# Changing an antibody Fv against an Hpt domain protein

The starting design is an antibody Fv that sits on an Hpt domain protein from an unclassified Methyloversatilis, with its VH loops lying across helices and the adjoining loops of the target.

Starting design: VH: QVQLVQSGAEVKKPGASVKVSCKGSGYTFTFSSMHWVRQAPGQRLEWIGEILPDDGETKYNQKFKGRVTLTVDISASTAYMELSSLRSEDTAVYYCARFIYDYRYGGYFDIWGQGTLVTVSS VL: DVVMTQSPLSLPVTPGEPASISCRSSQSLLRKNGTYSLNWYLQKPGQSPQLLIYGASKRFSGVPDRFSGSGSGTDFTLKISRVEAEDVGVYYCMQHLESPATFGQGTKVEIK

Target: MPPDSDIAANPVIDAVRIDDLRALLGDALDDILRTWLEDAPAGLAAARRAGQAGEPDALIKAIHGVKGSAGNVGAIELSEVSGVLERRLKRADPALDLDAELTRLDTCYTRAACHIRTLIRS

Computed backbone of the complex, before any changes:
């Protein structure tokens, strides 16, 4: 049985991306990470509101935004799961359970937020 | 205002090919799949296929597989349908339509192009 | 392919009177979540199709409330409570549960 180390090695966060951002931005990265932590829940809430209101274009737009912003800060798990959801929505996947998928995104955000808070120096 | 604007009418001989364009405006072109539907004189609407502009993935009605090719130009927000080896039976109005997926109630075509008449005659 | 069958194929009406169009599918259009993948489109003379009803019963934005859809399983109905002159055209049901998407034959509604 292969060791679990490769799967657990930062699947929530892209450590190389974070290190590159820190090298480029220095202490300014902390403000970018804080802004993301504050803004991402609003994006997820917007997706939930659009789904409840039956507004498919707004739903896809909100999910696309979550995917992009998560990718930018290295929250790769949230970004990838958001991307899969976006494609299922565009393709009219009949097996899609939107409430379950949005809950999965909330869980991904919580994991990413916990990790990102440990990276902020100030 | 969401619009789909198609290229003009075409007259073709049997055995030729035709390429119909459909330019989308007023929405994010990569967020929705583009579908093609035709209507021969006095006949019902007939689905031809779909393309997702984001990755170029296509699905075709098996009736047309081998003769139809769907493509997109993302930078021009334009979809194309090319139909080859034309027969008199291919005389029809060809429509593009934007597909919207509502996770609660399924998918639908909310905006249609104005239609392109393709006439195949000797 | 799912076969969609409409009746009647021709429906002459007097303005102000109700109209009813039936659509049957060769197999159930039930989605896993309990809704039905059935749409109604209107093609007015010289125009492209336009969406009226989706999910069997949900009225699309801007569609007058005189249009209503109902049905379940394989049997669906579009009703117009009081037909107006602008309602003339060909009405199509469509399913998008199974590929390829398929349409009914159309019902031509016209003023007699």
């Amino acid at each position: 049985m292969p060791p679990d180390s490769d799967i657990a090695a930062n699947p929530v966060i892209d450590a190389v991306r974070i290190d590159d951002l820190r090298a480029l931005l220095g202490d300014a990265l902390d403000d970018i990470l804080r802004t993301w932590l504050e803004d991402a829940p609003a994006g997820l809430a917007a997706a939930r509101r659009a789904g409840q209101a039956g507004e498919p274009d707004a739903l896809i737009k909100a999910i696309h935004g979550v995917k992009g912003s998560a990718g930018n800060v290295g929250a790769i798990e949230l970004s990838e799961v958001s991307g899969v959801l976006e494609r299922r929505l565009k393709r009219a996947d009949p097996a899609l359970d939107l409430d379950a998928e949005l809950t999965r995104l909330d869980t991904c955000y919580t994991r990413a937020a916990c990790h990102i808070r440990t990276l902020i120096r100030s | 205002q969401v619009q789909l604007v198609q290229s003009g009418a075409e007259v073709k001989k049997p055995g030729a090919s035709v390429k119909v364009s459909c330019k989308g405006s007023g929405y994010t072109f990569t967020f929705s799949s583009m579908h093609w539907v035709r209507q021969a004189p006095g006949q019902r609407l007939e689905w031809i296929g779909e393309i997702l502009p984001d990755d170029g993935e296509t699905k075709y009605n098996q009736k047309f597989k081998g003769r139809v090719t769907l493509t997109v130009d993302i930078s021009a927000s334009t979809a194309y349908m090319e139909l080859s080896s034309l027969r008199s039976e291919d005389t029809a109005v060809y429509y593009c339509a934007r597909f919207i997926y509502d996770y609660r109630y399924g998918g639908y075509f909310d905006i249609w192009g104005q239609g392109t008449l393709v006439t195949v005659s000797s | 392919d799912v076969v969609m069958t409409q009746s009647p194929l021709s429906l002459p009406v007097t303005p102000g009177e109700p109209a009813s169009i039936s659509c049957r599918s060769s197999q159930s259009l039930l989605r896993k979540n309990g809704t039905y993948s059935l749409n109604w489109y209107l093609q007015k003379p010289g125009q492209s199709p336009q969406l009226l009803i989706y999910g069997a019963s949900k009225r699309f934005s801007g569609v007058p409330d005189r249009f209503s859809g109902s049905g379940s399983g394989t049997d669906f109905t579009l009703k117009i409570s009081r037909v107006e002159a602008e309602d003339v055209g060909v009405y199509y049901c469509m399913q998008h549960l199974e590929s390829p998407a398929t349409f009914g034959q159309g019902t031509k509604v016209e003023i007699k």

Every structure and binding outcome here is predicted, and none has been measured. Numbering is sequential along each chain.

In CDR-H1, VH Phe31 rests against target Ile60, Lys61, His64 and Lys90. In CDR-H2, VH Asp54, Asp55 and Glu57 form salt bridges with a basic patch made of target Arg87, Lys90 and Arg91. CDR-H3 covers a less polar surface that includes target Pro56, Leu89, Ala92 and Leu98. Each design is compared with the parent sequence, meaning the best one so far.

## 1. VH F31V/R104S

VH Phe31 lies against target Ile60 and its neighbors, while VH Arg104 grazes target Gly51 through Gly54. What happens when both shrink?

Predicted binding is much weaker. The model cannot place the binder reliably, so the loss of aromatic packing is only a possible cause.

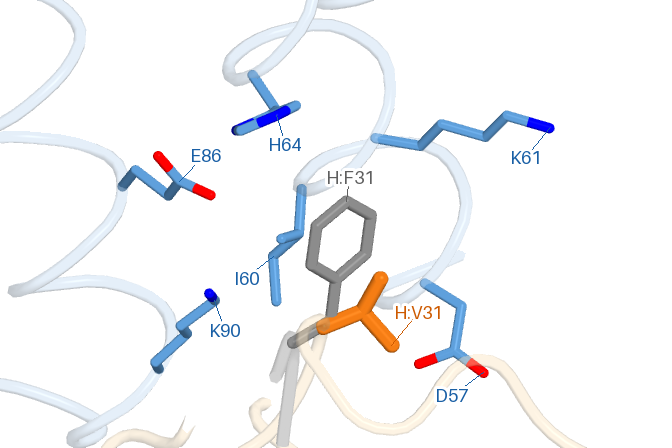
VH F31V, with the old side chain in gray, the new one in orange and target residues, including Ile60, Lys61 and His64, in blue. The close-ups each come from a single predicted structure, whose polar contacts are dashed; a bond that most other predictions lack is treated as absent in the text.

## 2. VH D55Q/R98H

VH Asp55 pairs with target Arg87 and Arg91, and VH Arg98 brushes target Asp57. How do glutamine and histidine compare?

This design underperforms in silico and has no dependable pose. Neutral glutamine cannot form salt bridges, though either change could be responsible.

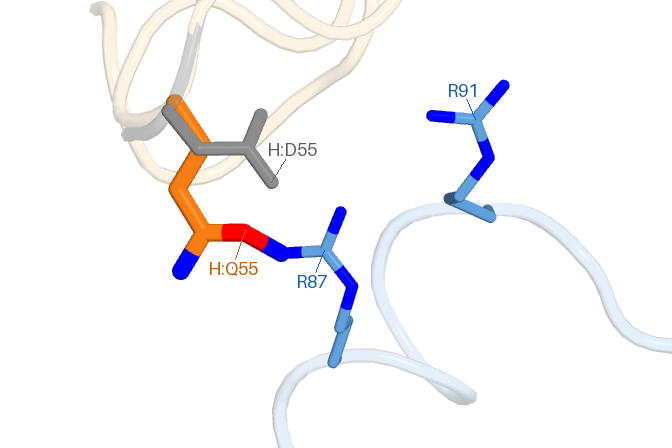
VH D55Q beside target Arg87 and Arg91.

## 3. VH T30W/E57M

The backbone of VH Thr30 hydrogen-bonds to target Lys90, and VH Glu57 pairs with target Arg91. What do two hydrophobic replacements do?

By the model, the design is far less likely to bind, and its placement is uncertain. Methionine removes a charge that complements the basic patch, and tryptophan may be hard to accommodate.

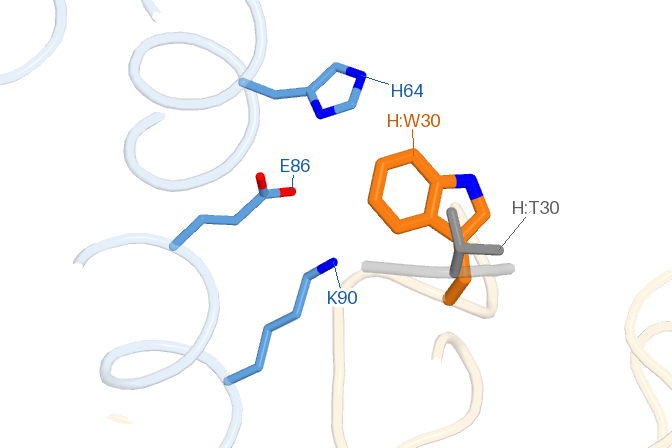
VH T30W near target His64, Glu86 and Lys90.

## 4. VH D55F/D102N

VH Asp55 bridges target Arg87 and Arg91, while VH Asp102 touches target Pro56. What if both lose their charge?

The pair is predicted to weaken binding greatly. No trustworthy complex emerges, but reduced attraction to the basic site is a plausible reason.

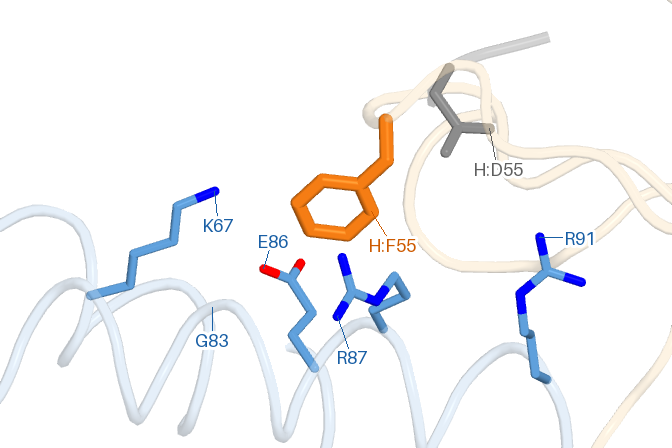
VH D55F near target Glu86, Arg87 and Arg91.

## 5. VH D55E/VL R31Y

VH Asp55, partner of target Arg87 and Arg91, grows by one carbon. VL Arg31 in CDR-L1, which has no stable target contact, becomes tyrosine. What follows?

The design is expected to be a much stronger binder and becomes the parent sequence. VL Tyr31 lies against target Pro94. VH Glu55 packs against target Arg87 without the old salt bridges, while VH Glu57 gains one to that arginine. VH Ser33 hydrogen-bonds to the target Lys90 backbone, although VH Asp54 nears the like-charged target Glu86.

Aromatic rings pack well against proline, and removing an arginine may suit a basic site, but the two changes cannot be credited separately.

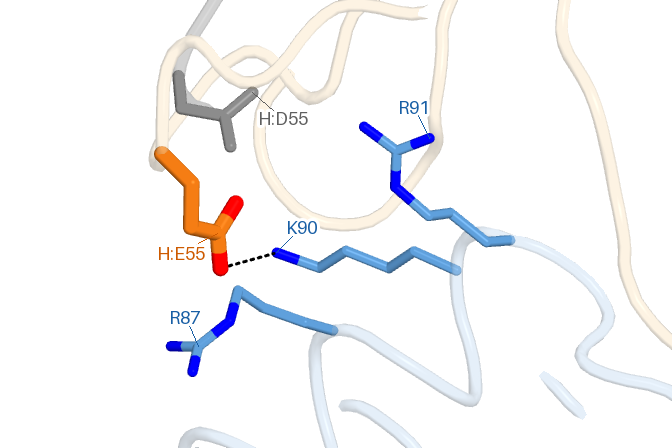
VH D55E beside target Arg87, Lys90 and Arg91.

## 6. VH E55D/D102N

VH Glu55 leans on target Arg87, and VH Asp102 now only skims target Gly54 and Pro56. What comes of shortening the first and neutralizing the second?

Predicted binding is far weaker, with no reliable pose to inspect. Both designs containing D102N fare badly, which casts suspicion on that change without isolating it.

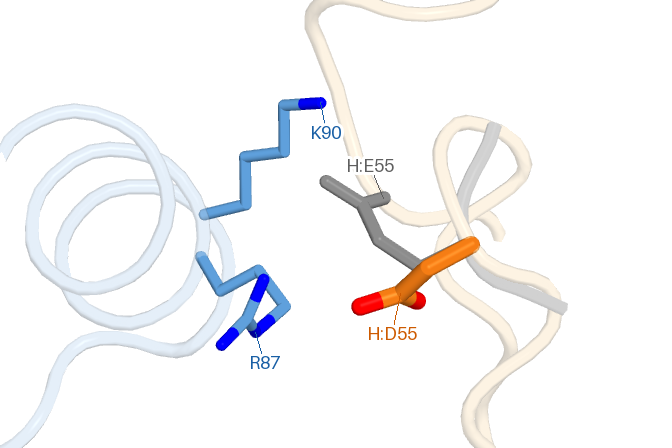
VH E55D near target Arg87 and Lys90, with the variant laid onto the parent's pose.

## 7. VH E57D/Y101F

VH Glu57 pairs with target Arg87 and Arg91, and VH Tyr101 covers target Leu89 and Ala92. How do a shorter acid and a ring without its hydroxyl fare?

The design outperforms the parent sequence in silico, and both changes carry forward. VH Asp57 keeps the salt bridge to target Arg91, VH Phe101 keeps the ring's packing, and VH Asp54 no longer sits close to target Glu86. Phenylalanine may suit this nonpolar spot, or the shorter acid may seat CDR-H2 better.

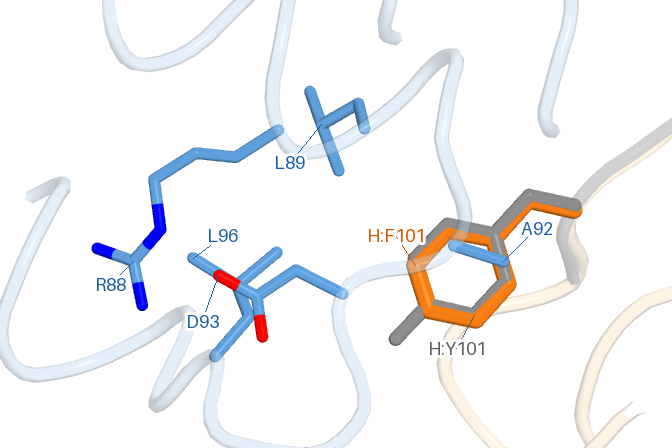
VH Y101F among target Leu89, Ala92 and Asp93.

## 8. VH F31W/F101L

VH Phe31 meets target Ile60, Lys61 and His64, and VH Phe101 meets target Leu89 and Ala92. What if the first ring grows and the second gives way to leucine?

The model makes this design much less likely to bind. VH Trp31 trades target His64 for Lys90, and VH Leu101 loses target Leu89. Either site may need the particular shape of phenylalanine.

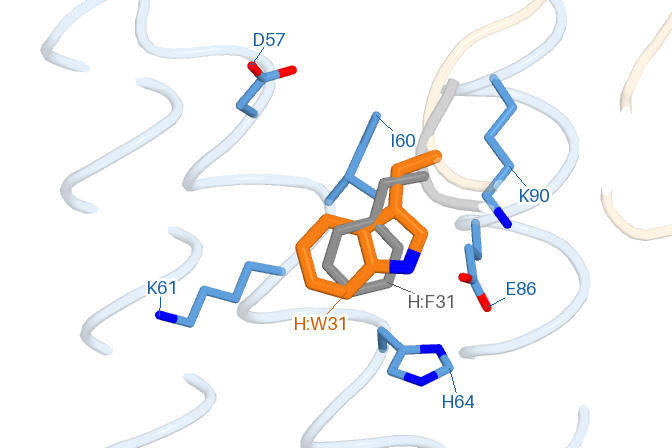
VH F31W near target Ile60, Lys61, His64 and Lys90.

## 9. VH L52I/F101Y

VH Leu52 lies along target Arg87, Lys90 and Arg91, and VH Phe101 along target Leu89 and Ala92. What do a leucine isomer and a restored hydroxyl bring?

Together they are predicted to weaken binding. VH Ile52 loses target Arg87, while VH Tyr101 adds contact with target Arg91 and a hydrogen bond to the target Asp93 backbone. That bond may not repay the lost packing or the cost of taking a hydroxyl out of water.

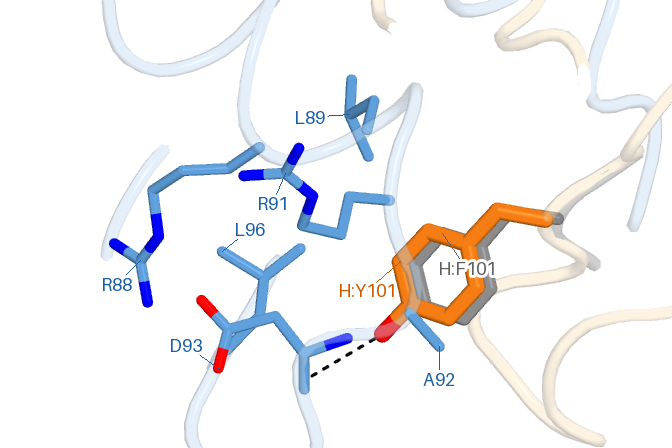
VH F101Y near target Leu89, Arg91, Ala92 and Asp93.

## 10. VH I100L/G107P

In CDR-H3, VH Ile100 touches target Pro56, and VH Gly107 makes no lasting contact. How does the loop respond to leucine and proline?

Predicted binding is stronger, and this becomes the parent sequence. VH Leu100 stays on target Pro56, and VH Pro107 reaches target Ala92. VH Asp102 settles against target Gly54, while VH Tyr103 and Arg104 hydrogen-bond to the backbones of target Leu96 and Ala53, respectively. VL Lys32 loses its own bond to target Leu96.

Proline restricts backbone motion and may hold the loop in a useful shape, though leucine could also contribute.

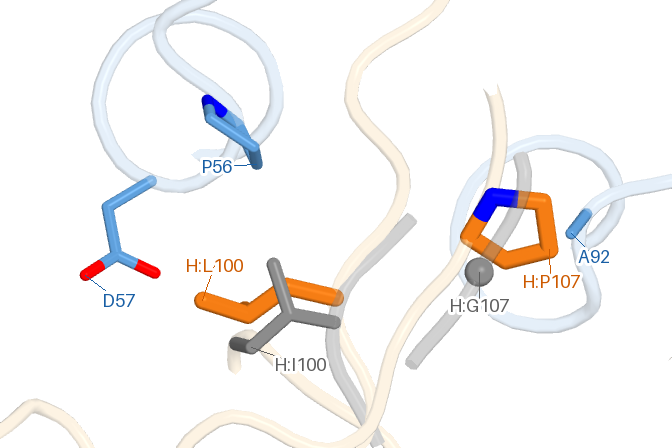
VH I100L/G107P with target Pro56, Asp57 and Ala92.

## 11. VH F31M/F99M

VH Phe31 covers target Ile60, Lys61 and His64, and VH Phe99 covers target Arg91 and Ala92. What happens with methionine at both positions?

The design underperforms by a wide margin in silico. VH Met31 loses target Lys61, and VH Met99 loses target Arg91. Flat rings probably offer these long side chains a broader surface than flexible methionine does.

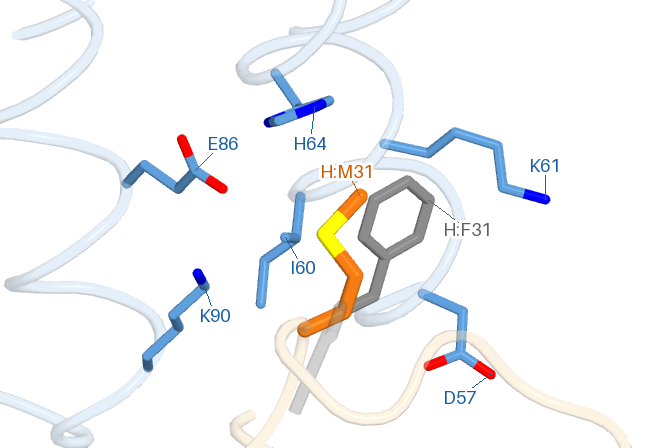
VH F31M near target Ile60, Lys61 and His64.

## 12. VH F31I/R104I

VH Phe31 spans target Ile60, Lys61 and His64. VH Arg104 lies on target Ala53 and Gly54, hydrogen-bonding to the former's backbone. How does isoleucine serve in each place?

This design is expected to be a weaker binder. VH Ile31 misses target His64, and VH Ile104 retains only target Gly54. VL Tyr31 and Lys32 also lose contacts with target Pro94, so the cost may be spread across the interface.

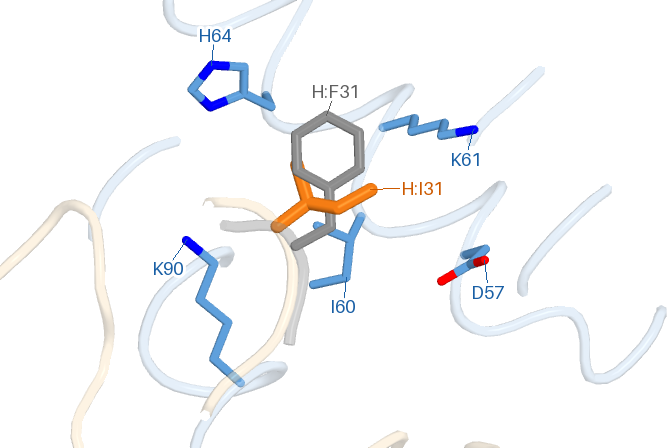
VH F31I near target Ile60, Lys61 and His64.

## 13. VH D57Y/VL L97F

VH Asp57 pairs with target Arg91, and VL Leu97 in CDR-L3 touches target Pro94. What if both become aromatic?

Binding is predicted to be far weaker. VH Tyr57 lies against target Arg91 without a salt bridge, and VL Phe97 finds no consistent contact. Lost charge pairing and lost packing could both matter.

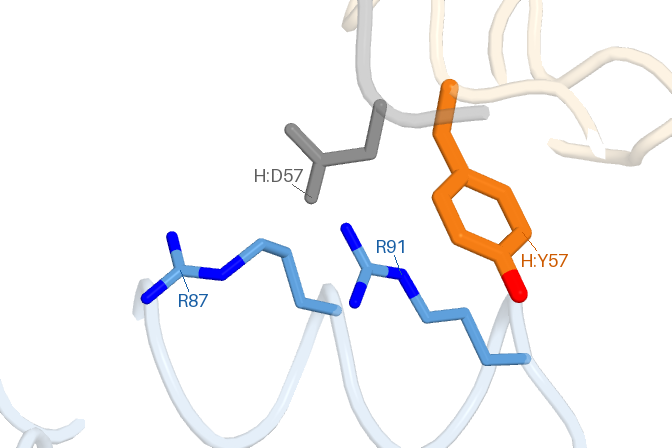
VH D57Y beside target Arg87 and Arg91.

## 14. VH L52D/F99K

VH Leu52 packs against the basic patch, and VH Phe99 against target Arg91 and Ala92. What do charges do here?

They are predicted to weaken binding sharply. VH Asp52 only grazes target Arg91, and VH Lys99 loses steady contact with the target. Position 52 appears to need nonpolar bulk despite its basic neighbors, and target Arg91 may repel the new lysine.

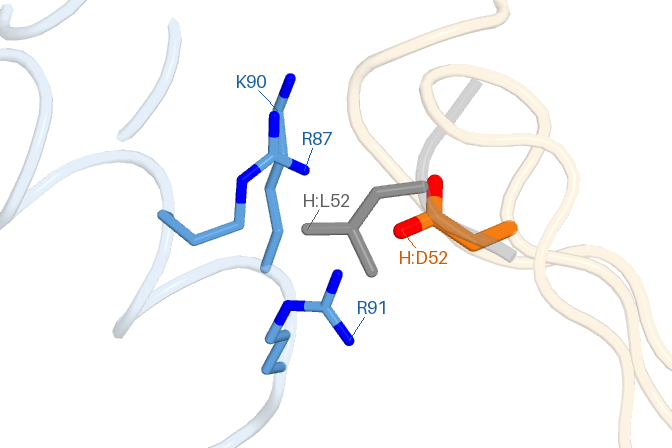
VH L52D near target Arg87, Lys90 and Arg91.

## 15. VH D57K/R104H

VH Asp57 pairs with target Arg91, and VH Arg104 bonds to the target Ala53 backbone. What results from reversing the first charge and replacing the second with histidine?

The design is less likely to bind, by the model. VH Lys57 sits near the like-charged target Arg87, while VH His104 bonds to the backbones of target Gly51 and Gln52. Repulsion is a likely cost, perhaps softened by a new salt bridge from VH Glu50 to target Arg91.

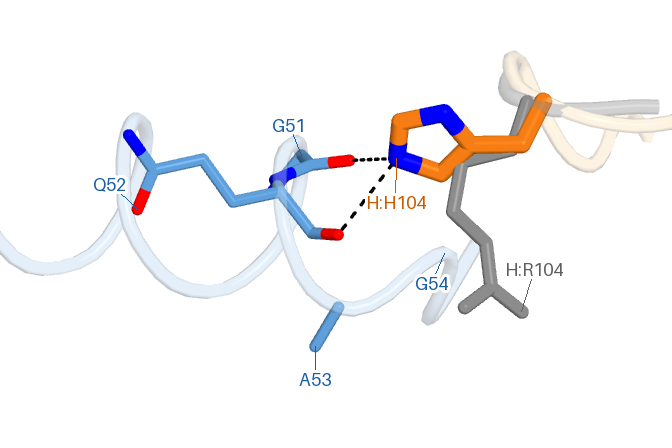
VH R104H along target Gly51, Gln52, Ala53 and Gly54.

## 16. VH L52F/VL Y31R

VH Leu52 spans the basic patch. VL Tyr31 rests on target Pro94 and hydrogen-bonds to the target Ala92 backbone. How do phenylalanine and the original arginine compare?

The pair underperforms in silico. VH Phe52 touches only target Arg91, VL Arg31 has no stable partner, and VH Thr30 and Ser33 lose their hydrogen bonds to target Lys90. The larger ring may displace CDR-H1, adding to the loss of the tyrosine's contacts.

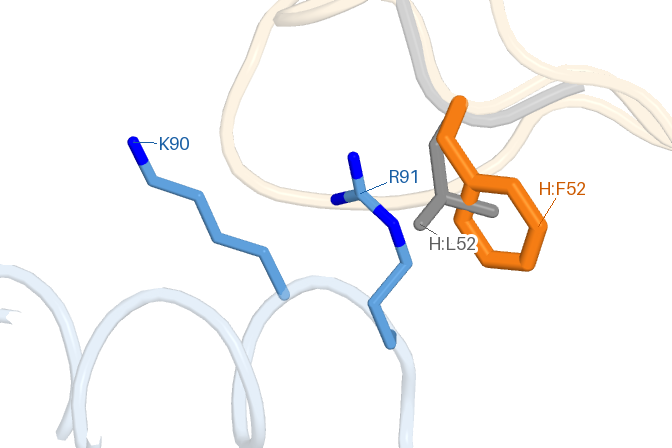
VH L52F near target Lys90 and Arg91, with the parent laid onto the new pose.

## 17. VH R98N/VL Y31L

VH Arg98 only brushes target Asp57, whereas VL Tyr31 engages target Ala92 and Pro94. What do asparagine and leucine do?

The design is expected to be a much weaker binder. VL Leu31 keeps target Pro94 but loses the hydrogen bond, and VH Asn98 makes no lasting contact. VH Ser33 and Leu52 lose target Lys90 and Arg87, respectively. VH Arg98 might support the shape of CDR-H3, but the contacts do not settle which change matters more.

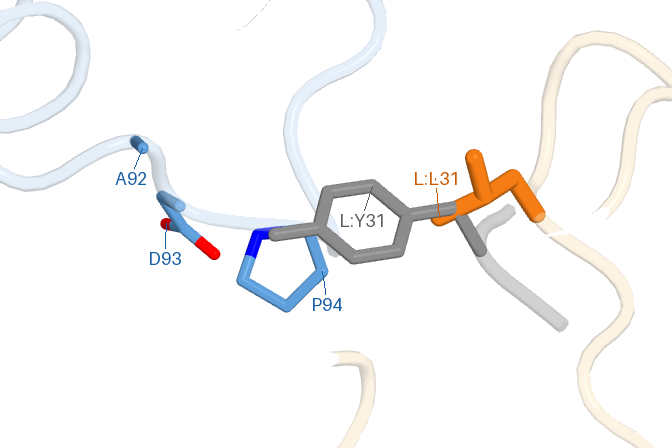
VL Y31L beside target Ala92, Asp93 and Pro94.

## What the target wants from a binder

The best overall is design 10, which carries VH D55E/E57D/I100L/Y101F/G107P and VL R31Y. Its predicted binding is far stronger than that of the starting design, and its interface is modelled with confidence.

Final design: VH: QVQLVQSGAEVKKPGASVKVSCKGSGYTFTFSSMHWVRQAPGQRLEWIGEILPDEGDTKYNQKFKGRVTLTVDISASTAYMELSSLRSEDTAVYYCARFLFDYRYGPYFDIWGQGTLVTVSS VL: DVVMTQSPLSLPVTPGEPASISCRSSQSLLYKNGTYSLNWYLQKPGQSPQLLIYGASKRFSGVPDRFSGSGSGTDFTLKISRVEAEDVGVYYCMQHLESPATFGQGTKVEIK

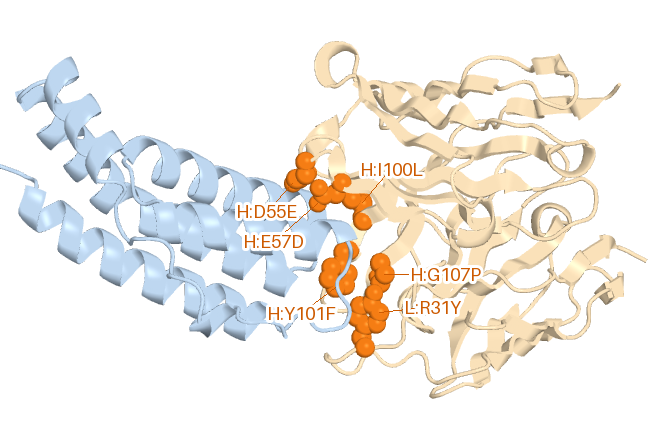
The final complex, with the target in pale blue, the binder in pale orange and side chains that differ from the start as orange spheres.

Because the changes come in pairs, preferences at single positions are inferences. The predictions favor phenylalanine at VH 31, against target Ile60, Lys61 and His64, and at VH 99 and 101, around target Leu89, Arg91 and Ala92. At the basic patch, they favor VH Leu52 for packing, with VH Glu55 and Asp57 pairing with target Lys90 and Arg91.

They also favor VH Leu100 and Pro107 in a CDR-H3 whose Tyr103 and Arg104 hydrogen-bond to the target backbone. Around target Pro94, the preferred arrangement combines VL Leu97 with VL Tyr31, which supplies both a ring and a hydrogen bond.

The predictions argue against replacing the three phenylalanines, reshaping or charging VH Leu52, and removing the acids at VH 55 and 57. VH Arg98 and Asp102 also seem best left alone, since every design that alters either underperforms in silico despite their modest contacts.